The starting design is a 76-residue minibinder set against a GTP pyrophosphokinase from Eubacteriales. It lays one strand alongside a target strand and rests a helix on the neighboring hydrophobic surface. All structures and binding effects described here are computed, and none has been measured.

Target sequence: MNKMQKRGLPLDFPTMQTNIMDIAGVRVICSFEEDVFFLAKCLKKQSDIEIITEKDYISHPKPNGYRSLHLTLRLPVFFAEKVIHVPVEIQLRTIAMDFWASLEHTIRYKKNLPINAEVETELKECADSSREWAGKMEHLLHIIT

Starting binder: RDDKREPKIKIEFYANGRLLVEAEPEDLADFLAKAAKEDPEARLPALIFYRALATVFGGDPEARKAYREFADLLNR

Modelled complex:
Amino acid sequence: MNKMQKRGLPLDFPTMQTNIMDIAGVRVICSFEEDVFFLAKCLKKQSDIEIITEKDYISHPKPNGYRSLHLTLRLPVFFAEKVIHVPVEIQLRTIAMDFWASLEHTIRYKKNLPINAEVETELKECADSSREWAGKMEHLLHIIT
Amino acid sequence: RDDKREPKIKIEFYANGRLLVEAEPEDLADFLAKAAKEDPEARLPALIFYRALATVFGGDPEARKAYREFADLLNR
Repeated sequence: MNKMQKRGLPLDFPTMQTNIMDIAGVRVICSFEEDVFFLAKCLKKQSDIEIITEKDYISHPKPNGYRSLHLTLRLPVFFAEKVIHVPVEIQLRTIAMDFWASLEHTIRYKKNLPINAEVETELKECADSSREWAGKMEHLLHIIT
Repeated sequence: RDDKREPKIKIEFYANGRLLVEAEPEDLADFLAKAAKEDPEARLPALIFYRALATVFGGDPEARKAYREFADLLNR
């Protein structure tokens, strides 16, 4: 029942405007870390948006190993014959970062049981390993080009 | 010359921490247009996500044009 039934998207919008950090968001999955930072640079060049916050969890991962680049923007939207400015969160990740984040979420909430310290340590090790593996793949791309 | 691999693999829309939809960029734009047409309450959210999508594409003139056309249609 849950998520379901509807098209989903429109039913949450009134509630969405209560907390800027959790309201509308776009997640972009890129191949490699260089793509993430390039995209962020392109986002910042646009003169009609405002960067509210930037959290670089790629350079400074969260303690559990979570890596992503989070930008909170204020965007102009034309609605009802006027421009309003709306906050939006943009999350930029690589395939490897998204792989880990998706599986960590599944593991953490699979049974609704607390994750013990040993599992937390292993999850972090997986995050670090996946980043290393993705970095090797990125290096191969540079060698062949 | 140069050419290139596509840097963006997948795009997802979410709200309140929950995934709403994921697809290729052009399918997302079609999804937003359909949602806004079928439900007047979805017009503002669709405009917000569409504007965010145009921003993600780095100000690509075609993406900005598509957003403006979408917004014009929805504000008539």

Residues belong to the binder unless identified as the target's. In the first strand, Ile9, Lys10, Glu12 and Tyr14 form backbone hydrogen bonds with target Ile29, Arg27 and Gly25. The second helix contributes Ile48, Phe49 and other nonpolar side chains, while its Arg51 forms a salt bridge with target Asp48. Each variant is built on and compared with the reference, the best design so far.

What is your best estimate of how Phe31→Val + Ile48→Arg + Gly58→Tyr affects binding?

Result: It weakens greatly, by this estimate, and no reliable pose emerges. Ile48 rests on target Val86 in the reference, and arginine may bring an unwelcome charge to that nonpolar spot. Phe31 and Gly58 have little or no target contact, but replacing them could disturb the binder's fold.

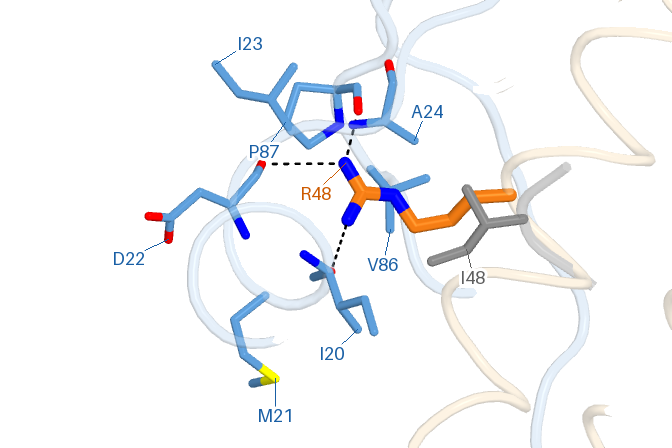
Ile48→Arg is shown near target Ile20 and Val86, with the old side chain gray, the new one orange and target residues blue. These views use one predicted model apiece and draw its polar contacts as dashes; the description keeps to bonds found in a majority of the models.

Would Lys8→Leu + Ile9→Thr + Leu32→Phe be preferred over the reference?

Result: No, the reference is predicted to bind better. Thr9 keeps the strand pairing but loses isoleucine's packing against target Ile29 and Cys30. In the preceding loop, Leu8 trades target Leu39 for Cys30, while Phe32 reaches target Phe13. Ile11 also leaves target Val28, so thinner hydrophobic cover along the strand is a plausible cause.

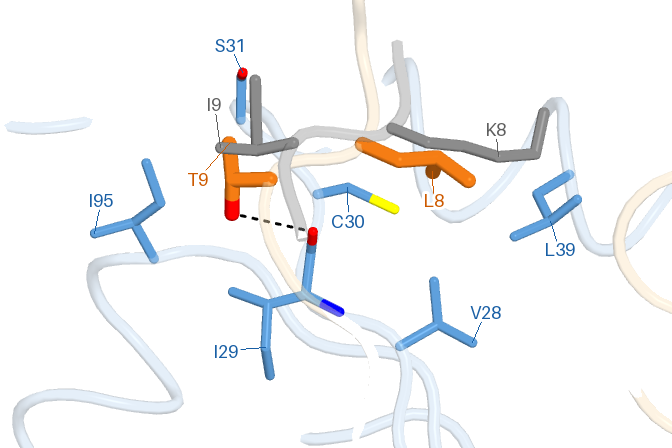
Ile9→Thr and Lys8→Leu are shown with target Val28, Ile29, Cys30, Leu39 and Ile95.

What would you expect from Ile11→Phe + Leu47→Gln?

Result: Expect much weaker binding, as the complex cannot be modelled with confidence. The original side chains touch target Val28 and Phe79, respectively. A bulky ring may crowd the paired strands, and glutamine is a polar partner for an aromatic ring, but the effects cannot be separated.

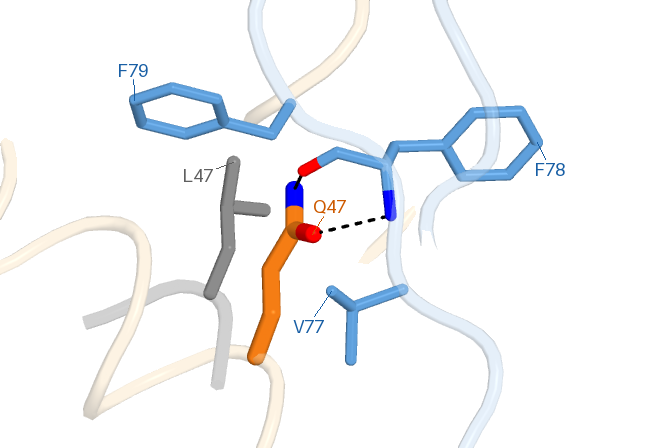
Leu47→Gln is shown beside target Val77, Phe78 and Phe79.

If you introduce Phe31→Leu + Ala46→Leu + Thr55→Val, does predicted binding go down?

Result: Yes, it drops sharply. Val55, on the second helix, keeps most of threonine's contacts but loses target Leu75. Neither new leucine holds the target, yet Phe49 separates from target Phe13 and Met16, and Ile11 from target Val28. This suggests that altered packing within the binder shifts its binding face.

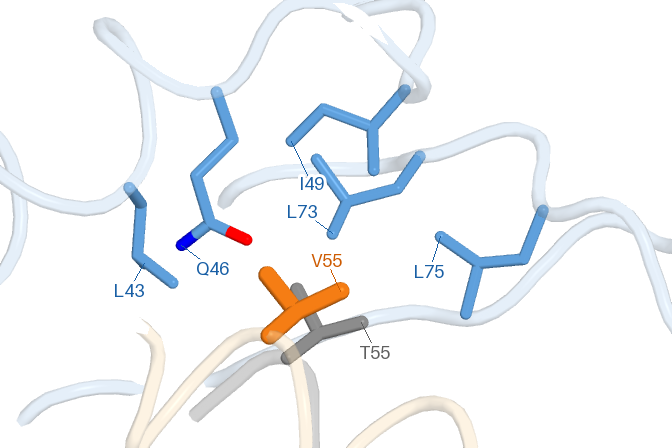
Thr55→Val is shown among target Leu43, Gln46, Ile49 and Leu75.

Should you prioritize Leu32→Asp + Phe49→Tyr when choosing binders to make?

Result: No, predicted binding falls steeply. Phe49 sits against target Phe13, Met16 and Ala24, whereas Tyr49 has no lasting contact. Ile9 also loses packing, although Leu47 gains target Val77. The added hydroxyl probably suits this greasy patch poorly, and a charge at position 32 could unsettle the first helix.

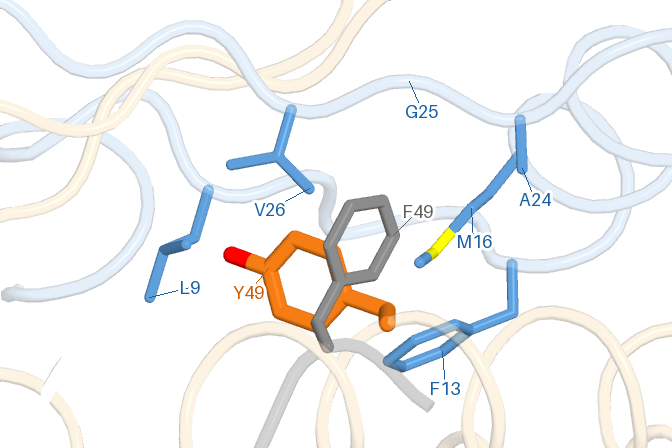
Phe49→Tyr is shown with target Phe13, Met16, Ala24 and Val26.

By your estimate, does Arg5→Val + Ala42→Met + Tyr67→Gly strengthen, weaken or preserve binding?

Result: It greatly weakens predicted binding, leaving no dependable pose. Valine cannot make Arg5's salt bridges to target Glu34 and Asp35, and glycine cannot make Tyr67's hydrogen bond to the backbone of target Phe78. Glycine may also loosen the third helix, while methionine adds bulk where Ala42 grazes target Phe13.

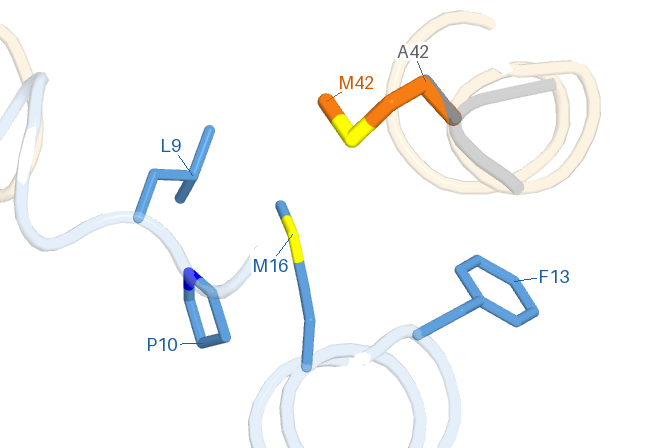
Ala42→Met is shown near target Leu9, Pro10, Phe13 and Met16.

Would Thr55→Ala + Leu74→Val be favored for engaging the target?

Result: Yes, it is predicted to bind better and becomes the reference. Ala55 retains the backbone hydrogen bond to target Gln46 but gives up packing on target Leu43, Ile49 and Leu75, and Ile9 loses target Ile95. Position 74 stays clear of the target. The contacts do not explain the gain, though alanine's preference for helices may help.

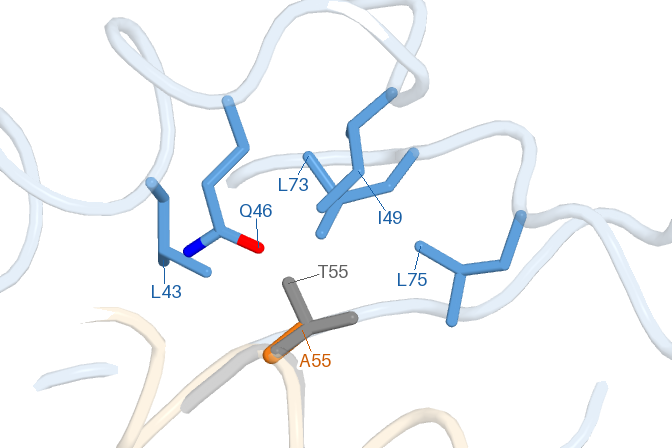
Thr55→Ala is shown facing target Leu43, Gln46, Ile49 and Leu75.

What would you expect if Asn16→Trp + Ala46→Gly + Ile48→Gly were applied?

Result: Expect far weaker binding, with no trustworthy pose. Tryptophan enlarges a loop residue that lies against target Asp22, and Gly48 has no side chain to cover target Val86. Two glycines so close together may also destabilize the second helix.

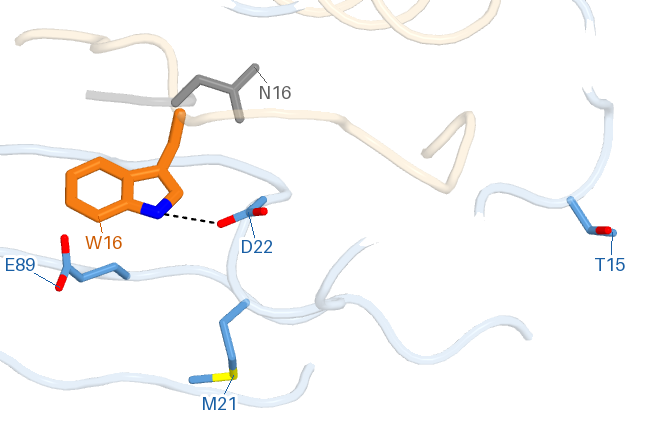
Asn16→Trp is shown near target Thr15, Met21, Asp22 and Glu89.

Does predicted binding decline with Lys8→Pro + Arg18→Lys + Gly59→Asn?

Result: No, it rises, and these replacements are carried forward. Lys8 only skims the target in the reference, whereas Pro8 packs against target Val28. Its neighbor Ile9 gains a backbone hydrogen bond with target Ile29 and recovers target Ile95. Asn59 adds a loop contact with target Cys42, and position 18 makes no steady contact either way. Proline's rigidity may help align the strand, though it is not tested alone.

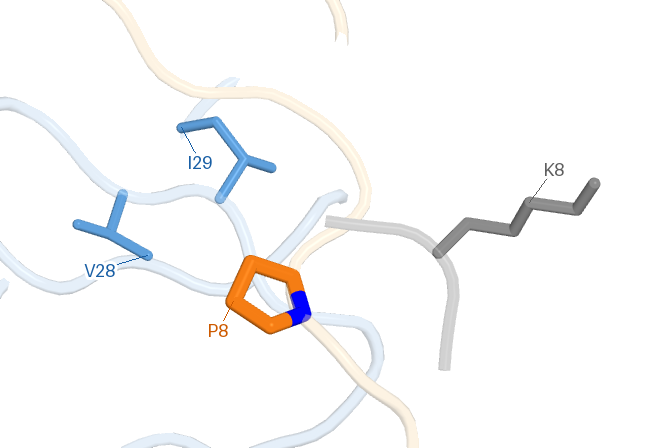
Lys8→Pro is shown beside target Val28 and Ile29, with the old binder laid onto the new pose.

Does Glu6→Asn + Leu47→Ala + Val56→Ile deserve priority?

Result: Not particularly; predicted binding is about the same, so the reference stays. Asn6 hydrogen-bonds to target Asp35, which glutamate hardly reaches, and Ile56 covers target Val28 and Leu39 just as valine does. Ala47 largely releases target Phe79, but Arg43 moves onto it. Gains and losses may cancel.

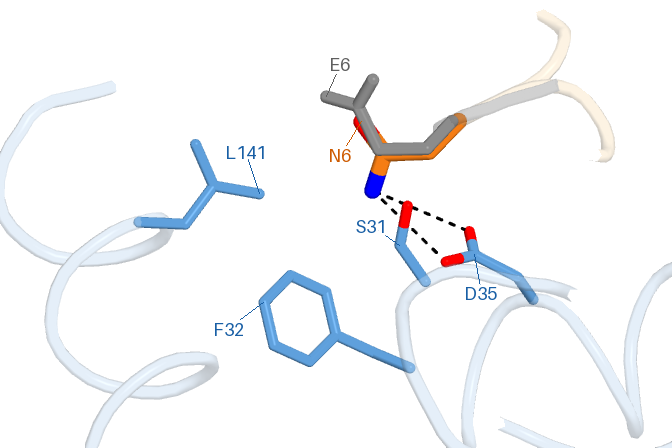
Glu6→Asn is shown with target Ser31, Phe32 and Asp35.

How do you estimate Ala42→Leu + Leu47→Gln + Ile48→Gln changes binding?

Result: It weakens markedly, by this estimate, despite new contacts. Leu42 reaches target Phe13 and Gln17, and the glutamines hydrogen-bond to the backbone of target Phe78 and Pro87. However, position 47 loses its packing on target Phe79, and position 48 loses target Ile20. Polar amides may be poor substitutes on this hydrophobic face.

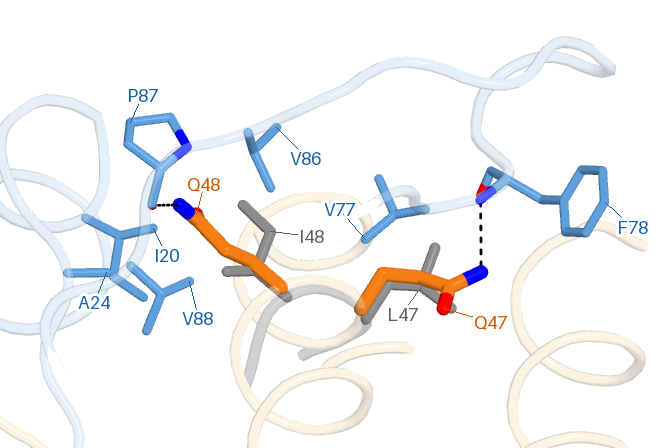
Ile48→Gln and Leu47→Gln are shown with target Ile20, Phe78, Val86, Pro87 and Val88.

Would Tyr14→Phe + Pro61→Lys + Arg64→Gln be preferred over the reference?

Result: No; neither is predicted to bind better, and the reference stands. Phe14 keeps the strand pairing and ring packing while losing hydrogen bonds to target Glu89 and Gln91, so the hydroxyl appears dispensable here. Lys61 and Gln64, in the third helix, have no steady target partner. Elsewhere, packing on target Phe13 increases and Asn59 leaves target Cys42.

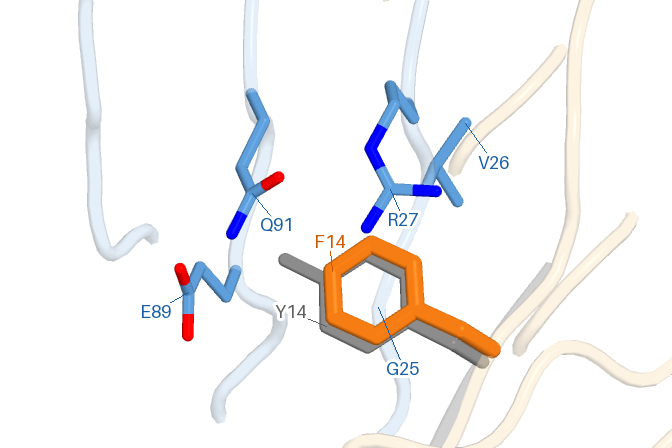
Tyr14→Phe is shown with target Gly25, Val26, Arg27, Glu89 and Gln91.

What would you expect from Ala15→Tyr + Asn16→Lys?

Result: Expect roughly unchanged binding, so the pair is not kept. The original residues, at the strand's end, only brush the target. Tyr15 packs on target Met16 and hydrogen-bonds to target Asp22, with which Lys16 forms a salt bridge. Competition from water may limit the value of these polar bonds.

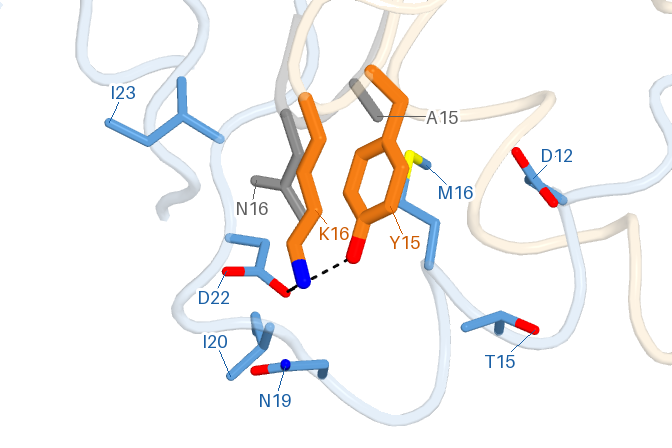
Ala15→Tyr and Asn16→Lys are shown near target Met16, Asn19 and Asp22.

If you introduce Ala15→Tyr + Val56→Ile, does predicted binding drop?

Result: No, it holds steady, and the reference remains. Tyr15 again engages target Met16 and Asp22, now also touching target Ile23, while Ile56 matches valine's contacts. Both positions seem to accept more bulk without benefiting from it.

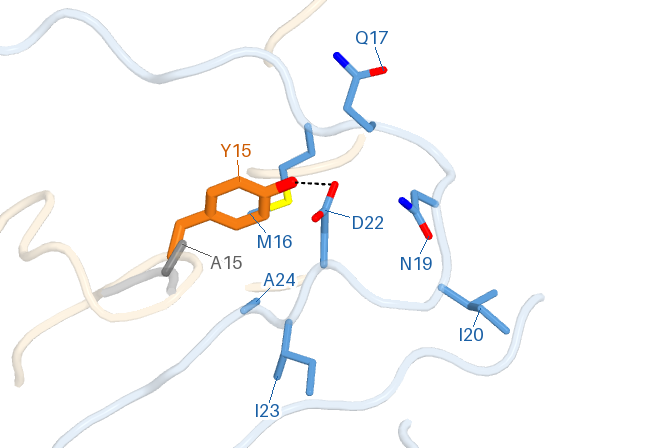
Ala15→Tyr is shown with target Met16, Asp22 and Ile23.

Should you prioritize Tyr14→Phe + Ala35→Glu + Tyr67→Asp?

Result: No, predicted binding falls. Phe14 loses the same hydrogen bonds as before, which points toward the other replacements. Glu35, in the first helix, gives up alanine's packing on target Phe13. Asp67 loses tyrosine's light touch on target Phe78 and its neighbors, Asn75 loosens its hold there, and Asn59 leaves target Cys42. Charges beside these aromatic residues may be unfavorable.

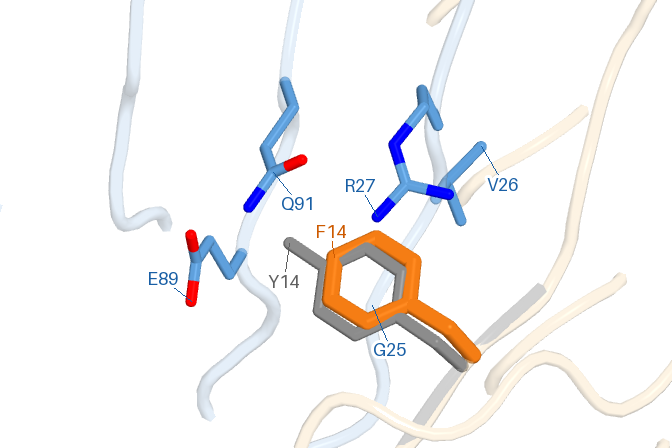
Tyr14→Phe is shown beside target Arg27, Glu89 and Gln91.

Do you estimate that Glu12→Leu + Ala52→Val + Ala55→Arg strengthens, weakens or preserves binding?

Result: It weakens greatly, by this estimate. Leu12 keeps the backbone pairing and removes a like charge near target Asp98, but forfeits the salt bridge to target Arg27. Val52 presses on target Val26, and Arg55 gains a salt bridge to target Asp48. Tyr14 loses target Val26 and its side-chain hydrogen bonds. The missing Arg27 bridge or crowding from the helix could be responsible.

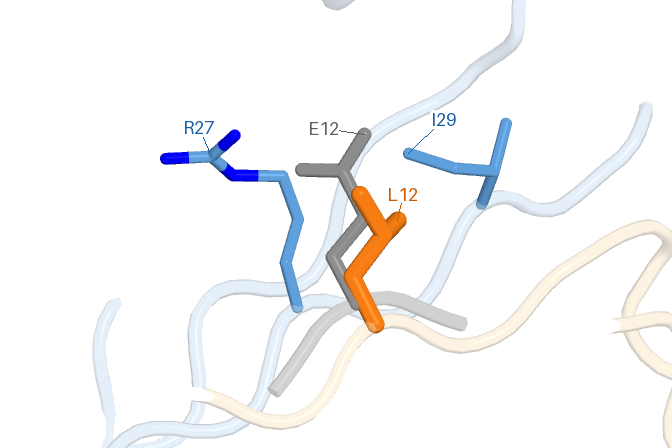
Glu12→Leu is shown against target Arg27 and Ile29.

The best design overall carries Lys8→Pro + Arg18→Lys + Thr55→Ala + Gly59→Asn + Leu74→Val. It is predicted to bind far better than the start, with a confidently modelled interface.

Final binder: RDDKREPPIKIEFYANGKLLVEAEPEDLADFLAKAAKEDPEARLPALIFYRALAAVFGNDPEARKAYREFADLVNR

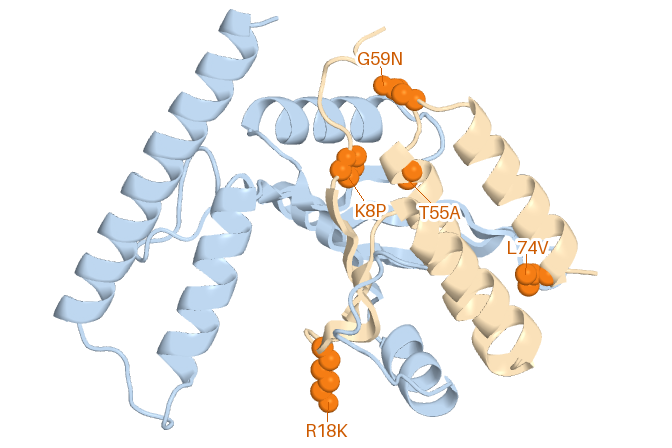
The final complex is shown with the target pale blue, the binder pale orange and side chains that differ from the start as orange spheres.

Because every variant combines replacements, lessons about single positions are inferences. The predictions favor a strand paired with target Gly25, Arg27 and Ile29, preceded by Pro8. It should carry a branched hydrophobic residue at 9, an acid at 12 facing target Arg27, and an aromatic ring at 14.

On the second helix, they favor nonpolar Ile48 and Phe49 over target Met16, Ile20, Val26 and Val86, a small residue at 55, and valine or isoleucine at 56. Arg5, Arg51 and Asn75 supply polar anchors, though their individual value is unresolved.

The predictions argue against polar replacements at 48 and 49, glutamine at 47, glycines within helices, and extra bulk at 42. They also discourage replacing Phe31 or Leu32 with poorly matched side chains, since either may support the fold. Added hydrogen bonds around positions 6, 15 and 16 bring no clear predicted gain.